The target was a DUF1027 domain-containing protein from Bacillota, or possibly one domain of it. The site ran from its N-terminal residues across a helix to a positively charged loop, and the starting minibinder, 91 residues long, lay against it with two helices. All structures and outcomes here came from computation, not from experiment.

Target sequence: MIVSRYRYQVVKTHLVEFDEELFYQKLTEILEKYDVIVGDFSGGQLRLKGFYYNERKNVPLDLKCVTIPEYIAEYCAYGCPYYVVEKIVPKQHSEEWTTSKK

Starting binder: SREEAIKIVEKIIKDIENEYKSVSNKIDIVENQIGALEDALDILPKSDKKARKAVRKALKQLDKLLDQYLEILASLRQRYNAAEEVLKALQ

The predicted pose of the binder on its target:
């Protein structure tokens, strides 16, 4: 079985626990380019939408994390369960360099 | 025969795995290039509009290439999953 190239850490939950198995089932490689993913259940099924860190250069403003509250308000009706997860970059080279004291 | 079908599907699965690894490596290269160009925007003076515009154009081109590779990976995963279901049915 091919698995995700990345792991994700829960940043926030609202009215739902993070179901890791369901998340990876719905995750696509296209979504892996984003820094943060919002999962909501507004339509009865898990829907994922990707966002970039606010500091990213040359990306659309409407895909930056600062717009997540607006996204939730517009597409995730009052009382809608959702969570926010952050991509963890599992770089052996990066962690090895960091572990050996920057 | 069933045994012949199993071997064919196992070959298909192996080929998909190899292609997935190959495209994943190309994605790593593109992501590194994007990171380097974003670093360049941090270094370039805001007054150097020509150089900054060229870097932003290159970033848009690389982002498009990244999307294309990611769609190929997503297609490969779908094909892999379908082949796995066929193999499961044969066993």
């Amino acid at each position: 079985m091919i698995v995700s190239r990345y792991r994700y850490q829960v940043v926030k939950t609202h009215l739902v626990e993070f179901d890791e198995e369901l998340f990876y089932q719905k995750l696509t490689e296209i979504l892996e380019k984003y820094d943060v993913i919002v999962g909501d259940f507004s339509g009865g099924q898990l829907r994922l939408k990707g966002f970039y860190y606010n500091e990213r250069k040359n990306v659309p403003l409407d895909l930056k994390c600062v717009t997540i509250p607006e996204y939730i308000a517009e597409y995730c009706a009052y009382g809608c369960p959702y969570y926010v997860v952050e991509k963890i970059v599992p770089k052996q080279h990066s962690e090895e360099w960091t572990t050996s004291k920057k | 025969s069933r045994e012949e079908a199993i071997k064919i599907v196992e070959k298909i699965i192996k080929d998909i795995e190899n292609e997935y690894k190959s495209v994943s490596n190309k994605i790593d290269i593109v992501e590194n290039q994007i990171g380097a160009l974003e670093d360049a925007l941090d270094i370039l003076p805001k007054s150097d509009k020509k150089a900054r515009k060229a870097v932003r154009k290159a970033l848009k081109q690389l982002d498009k290439l990244l999307d294309q590779y990611l769609e190929i990976l997503a297609s490969l995963r779908q094909r892999y999953n379908a082949a796995e279901e066929v193999l499961k049915a044969l066993q």

## Round 1: position 80

The binder was altered by putting glycine in place of Tyr80. Its predicted grip loosened greatly. In the second helix, the tyrosine had rested against the target's Met1 and Ile2; without it, no reliable complex emerged. Glycine offers no nonpolar side chain and also destabilizes helices, so either effect may have mattered.

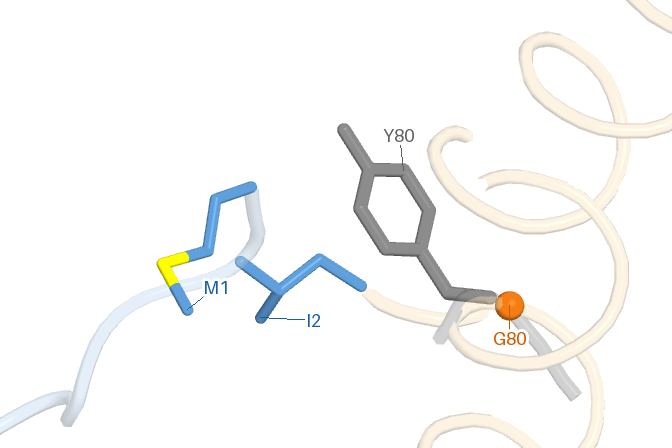
Glycine in place of Tyr80, overlaid on the earlier pose near Met1 and Ile2, with the old side chain gray, the new orange and target residues blue. Throughout, dashed lines are the polar contacts of just the one model drawn; the text follows the consensus of the predictions, so the two can differ.

## Round 2: position 67

A variant with glutamine in place of Asp67 was compared with the starting design. Its predicted binding was far worse. The aspartate had formed a salt bridge from the second helix to the target's Lys33, and the variant's placement was uncertain. Glutamine can hydrogen-bond but is neutral, suggesting that the charge was important.

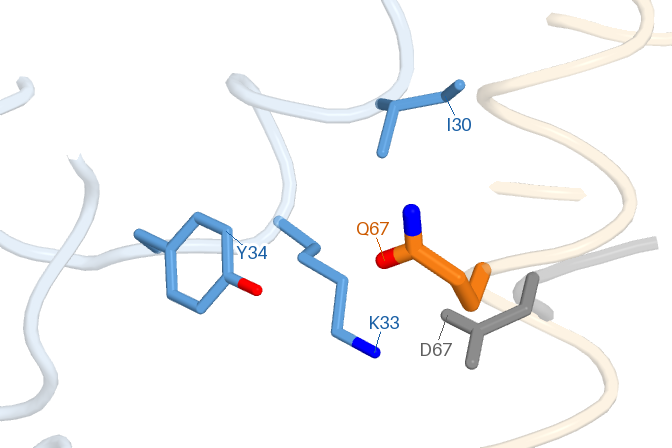
Glutamine in place of Asp67, overlaid on the earlier pose beside the target's Ile30, Lys33 and Tyr34.

## Round 3: position 28

Against the target, a binder with asparagine in place of Asp28 was predicted to perform far worse. The salt bridge from the first helix to the target's Arg5 was no longer possible, and no convincing arrangement was found. Asparagine has nearly the shape of aspartate, which pointed to the lost charge as the cause.

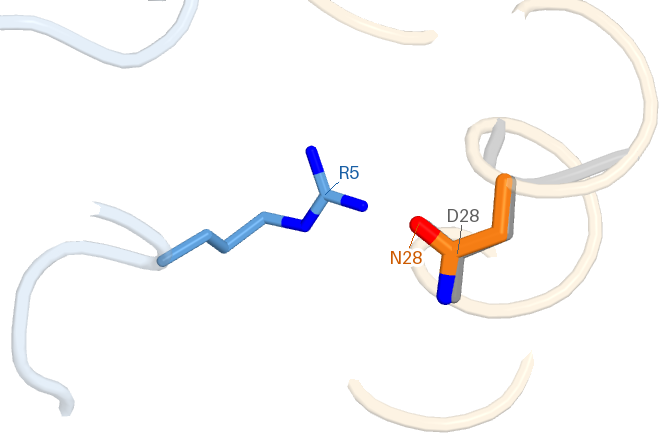
Asparagine in place of Asp28, overlaid on the earlier pose next to the target's Arg5.

## Round 4: position 63

With tryptophan in place of Asp63, the modelled hold tightened greatly. The aspartate, in the second helix, had paired with the target's Lys33. The tryptophan instead lay against the target's Tyr52, Arg56, Asn58 and Val59 and hydrogen-bonded to the backbone of Lys57. The binder's Glu17 and Glu38 also gained hydrogen bonds to the backbone of the target's Met1 and Lys57, respectively.

A broad ring that could both cover the loop and donate a hydrogen bond apparently outweighed the salt bridge. This variant became the best design so far and the basis for what followed.

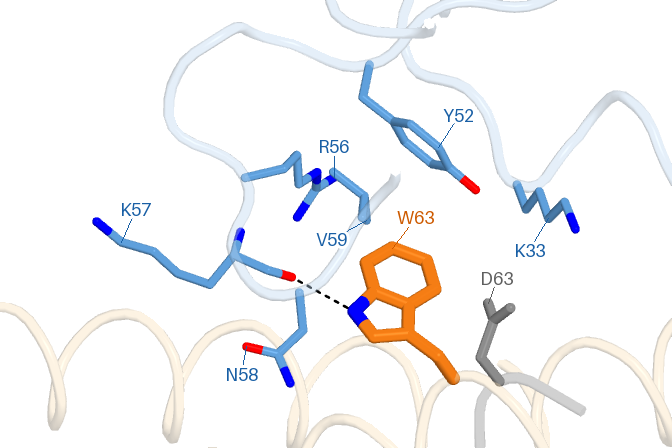
Tryptophan in place of Asp63, with the target's Lys33, Tyr52 and Arg56 through Val59.

## Round 5: position 74

The binder was given serine in place of Ala74. Its predicted grip stayed about the same. Both small residues only grazed the target's Glu29 from the second helix, so the hydroxyl seemingly added little. The binder's Leu59 picked up contact with the target's Lys57, but the change was not kept.

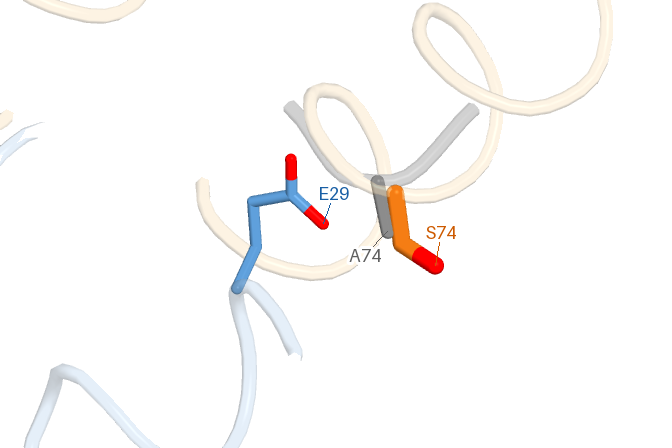
Serine in place of Ala74, near the target's Glu29.

## Round 6: position 56

Glutamate in place of the binder's Arg56 was assessed against the best design so far. Predicted binding was roughly equivalent. Side-chain contacts with the target's Asn58 disappeared, while a backbone hydrogen bond to it survived. That bond may explain why this second-helix position tolerated a charge reversal. Arginine was retained.

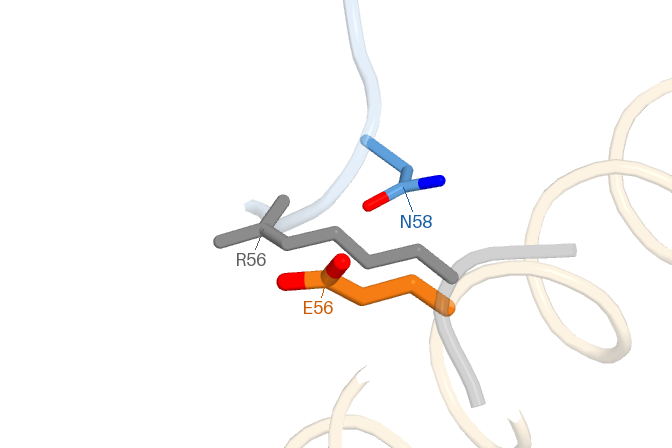
Glutamate in place of the binder's Arg56, beside the target's Asn58.

## Round 7: position 42

A binder with phenylalanine in place of Asp42 fared far worse in the prediction. The first-helix aspartate had paired with the target's Lys57, whereas the ring found no lasting partner. The binder's Glu38 and Trp63 also lost their hydrogen bonds to that lysine's backbone, so the salt bridge may have steadied the whole loop. A new bond from the binder's Arg77 to the target's Val3 backbone did not compensate.

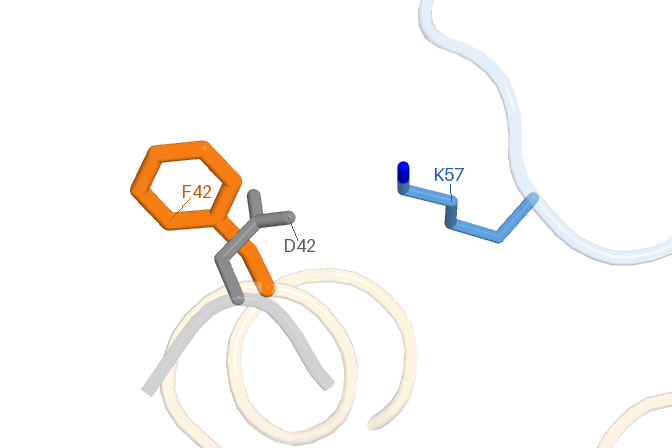
Phenylalanine in place of Asp42, near the target's Lys57.

## Round 8: position 38

With tryptophan in place of Glu38, the computed hold loosened sharply. From the first helix, the glutamate had nestled against the target's Arg56 and Lys57, forming a salt bridge with the former and a hydrogen bond to the latter's backbone. The variant could not be placed with confidence, plausibly because these polar links were gone.

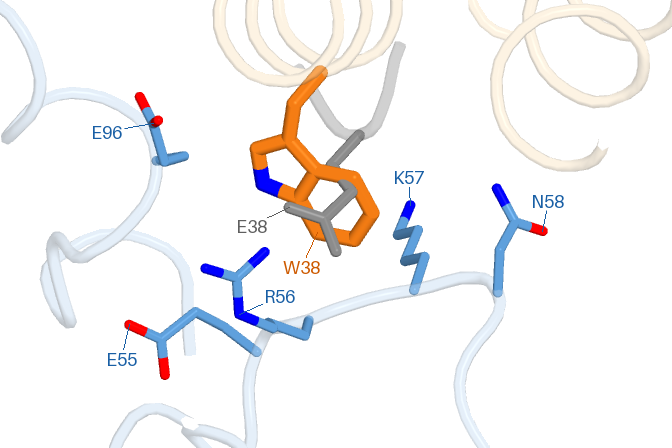
Tryptophan in place of Glu38, with the target's Glu55 through Asn58 and Glu96.

## Round 9: position 71

The binder was altered by putting valine in place of Glu71. Its expected grip remained much as it was. The second-helix glutamate had leaned on the target's Ile30, which the shorter valine only brushed. That contact seemed to contribute little, and the change was set aside.

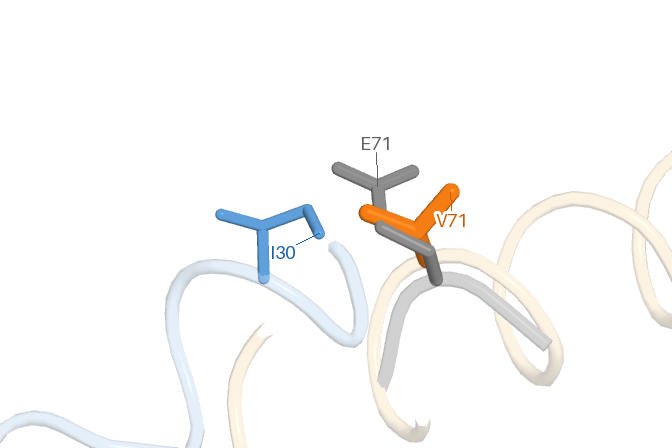
Valine in place of Glu71, near the target's Ile30.

## Round 10: position 27

The variant with glutamate in place of Ile27 was weighed against the best design so far. Its predicted binding was far poorer. The isoleucine, in the first helix, had pressed against the target's Arg5, and the variant had no dependable binding position. An acid beside arginine can look attractive, but arginine also offers surface for packing, which isoleucine probably suited better.

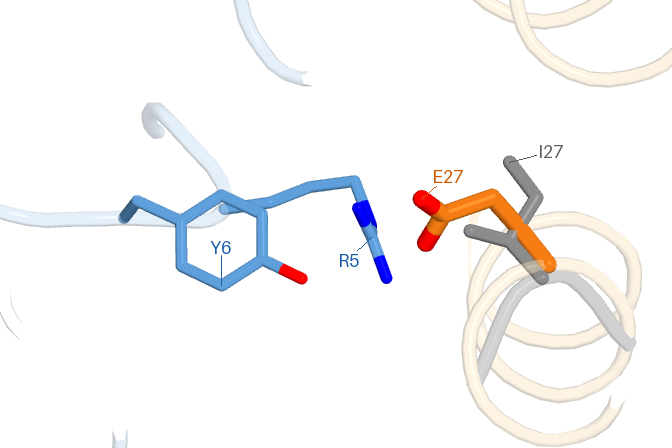
Glutamate in place of Ile27, overlaid on the earlier pose by the target's Arg5 and Tyr6.

## Round 11: position 77

Against the target, a binder with lysine in place of Arg77 was predicted to perform worse. The second-helix arginine had touched the target's Ile2 and Glu29, hydrogen-bonding to the Ile2 backbone and forming a salt bridge with Glu29. Lysine kept only the Glu29 contacts, and the binder's Tyr20 lost its hold on that glutamate. Charge alone seemed insufficient to replace arginine's branched tip, which can engage several partners.

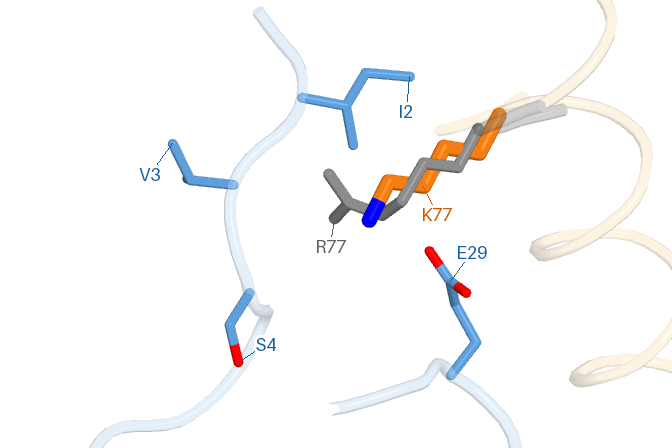
Lysine in place of Arg77, with the target's Ile2, Val3, Ser4 and Glu29.

## Round 12: position 59

With tyrosine in place of Leu59, the predicted hold weakened greatly. Like leucine, the tyrosine sat against the target's Asn58 from the second helix. It added a hydrogen bond to the target's Lys57 backbone, and the binder's Trp63 gained contact with the target's Lys33. However, the binder's Glu38 lost its contacts with Lys57, and the binder's Arg56 its backbone bond to Asn58. The larger ring probably displaced better interactions than it made.

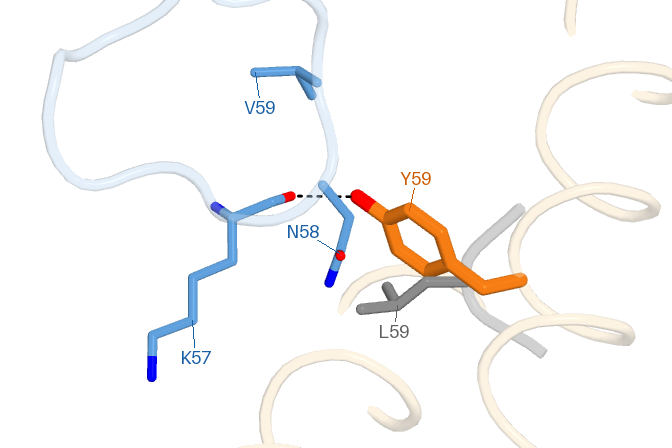
Tyrosine in place of Leu59, beside the target's Lys57, Asn58 and Val59.

## Round 13: position 68

The binder received alanine in place of Gln68. Its modelled grip was essentially unchanged. Neither residue made lasting contact with the target, and both suit a helix, which likely explained the tolerance. Glutamine stayed.

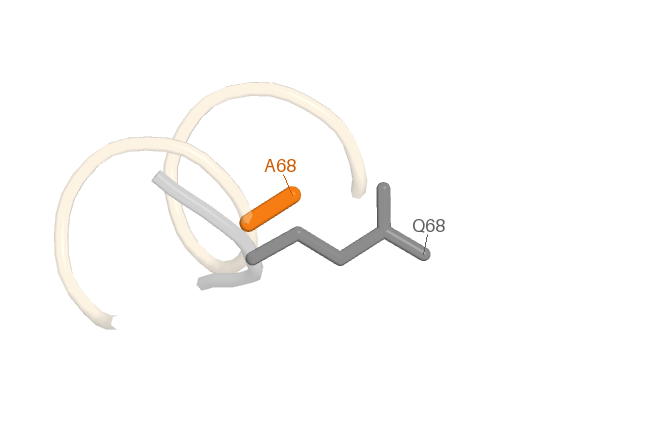
Alanine in place of Gln68, with no target residue near enough to be drawn.

## Round 14: position 38

Leucine in place of Glu38 was compared with the best design so far. Predicted binding was far worse. Leucine maintained none of glutamate's contacts with the target's Arg56 and Lys57, and the binder's Leu41, Arg56 and Leu59 also lost contacts with that loop. Since leucine is much smaller than tryptophan, bulk alone was unlikely to explain round 8.

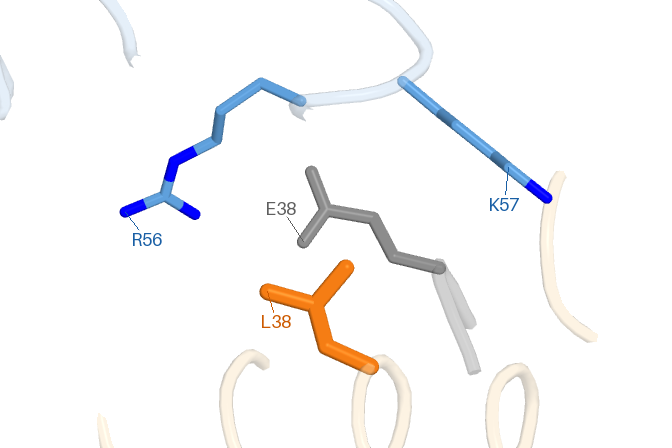
Leucine in place of Glu38, near the target's Arg56 and Lys57.

## Round 15: position 38

A binder with arginine in place of Glu38 did far worse in the computation. It brought a positive charge toward the target's Arg56 and Lys57, and no trustworthy complex resulted. Aromatic, aliphatic and basic replacements had all fallen well short, suggesting that this position depended on its acidic group.

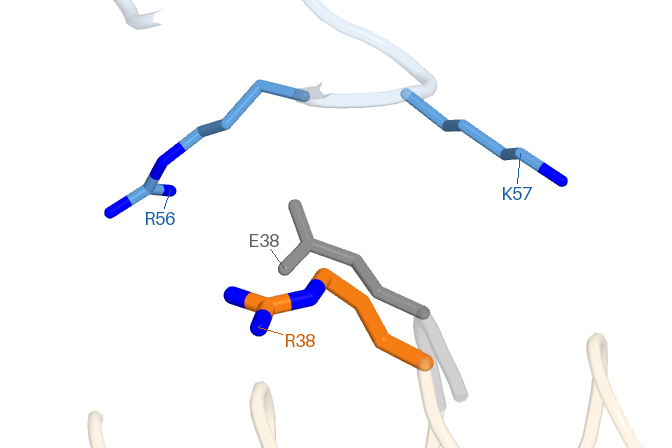
Arginine in place of Glu38, near the target's Arg56 and Lys57.

## Round 16: position 77

With methionine in place of Arg77, the expected hold loosened. Methionine still touched the target's Ile2 and Glu29 but made neither the backbone hydrogen bond nor the salt bridge. The binder's Tyr20 and Leu70 also stopped packing against Glu29. Lysine had preserved the charge and methionine the packing, yet arginine's advantage appeared to lie in combining these with the backbone bond.

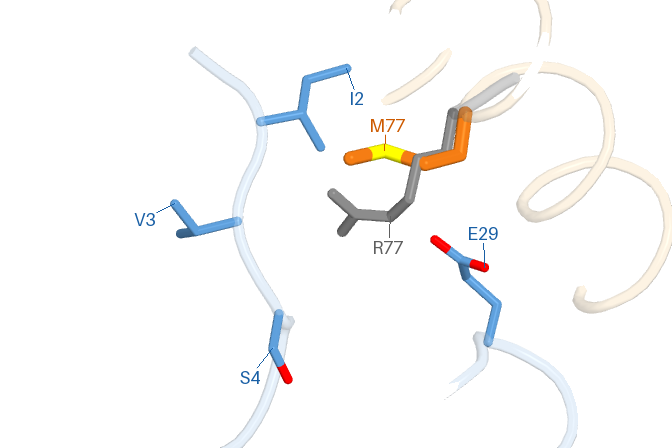
Methionine in place of Arg77, with the target's Ile2, Val3, Ser4 and Glu29.

## Round 17: position 60

The binder was altered by putting asparagine in place of Lys60. Its predicted grip tightened. The second-helix lysine had only skimmed the target's Asn58, whereas asparagine hydrogen-bonded to it. A short amide apparently fitted better, and removing a positive charge near the basic loop may also have helped. The change was kept.

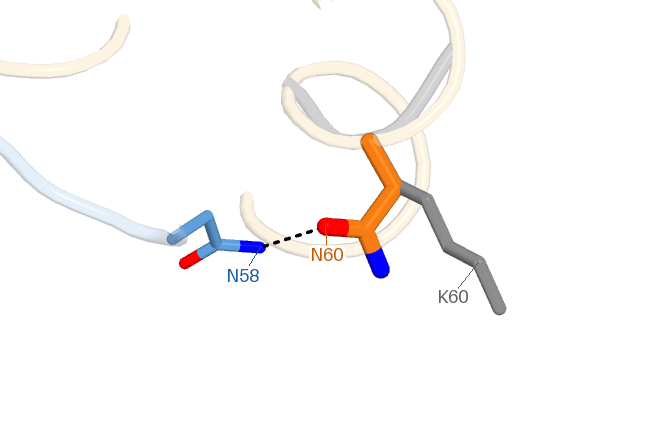
Asparagine in place of Lys60, beside the target's Asn58.

## The resulting design

The best design overall carried tryptophan in place of Asp63 and asparagine in place of Lys60. It was predicted to bind far better than the starting design, with a confidently modelled interface.

Final binder: SREEAIKIVEKIIKDIENEYKSVSNKIDIVENQIGALEDALDILPKSDKKARKAVRKALNQLWKLLDQYLEILASLRQRYNAAEEVLKALQ

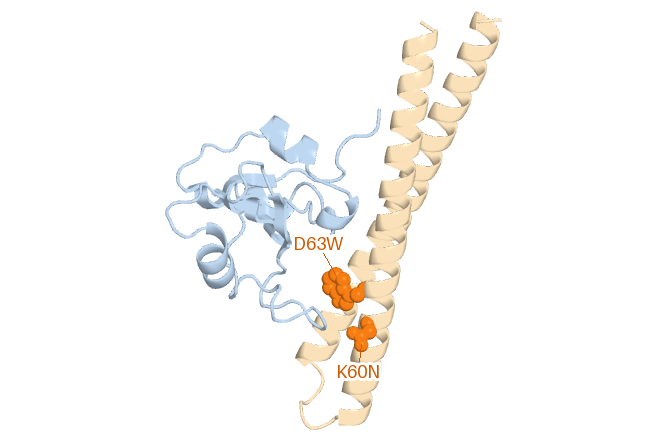
The final complex, with the target pale blue, the binder pale orange and the changed side chains, Asn60 and Trp63, as orange spheres.

## What the predictions favored

At the target's basic loop, the predictions favored acids at binder positions 38 and 42, tryptophan at 63, asparagine at 60 and leucine rather than tyrosine at 59. The target's Arg5 was best met by Asp28 together with nonpolar Ile27, and its Lys33 by Asp67. Toward the target's N-terminus, the binder's Tyr80 covered Met1 and Ile2, while its Arg77 linked the backbone there to the target's Glu29. Binder positions 56, 68, 71 and 74 each tolerated the one substitution tried.

The changes to avoid were neutralizing or reversing the acids at 28, 38, 42 and 67, charging position 27, stripping the side chain from 80 and replacing Arg77 with a partial mimic. Tryptophan paid off at position 63, where it added both packing and a hydrogen bond, but aromatic rings at 38, 42 and 59 all weakened predicted binding.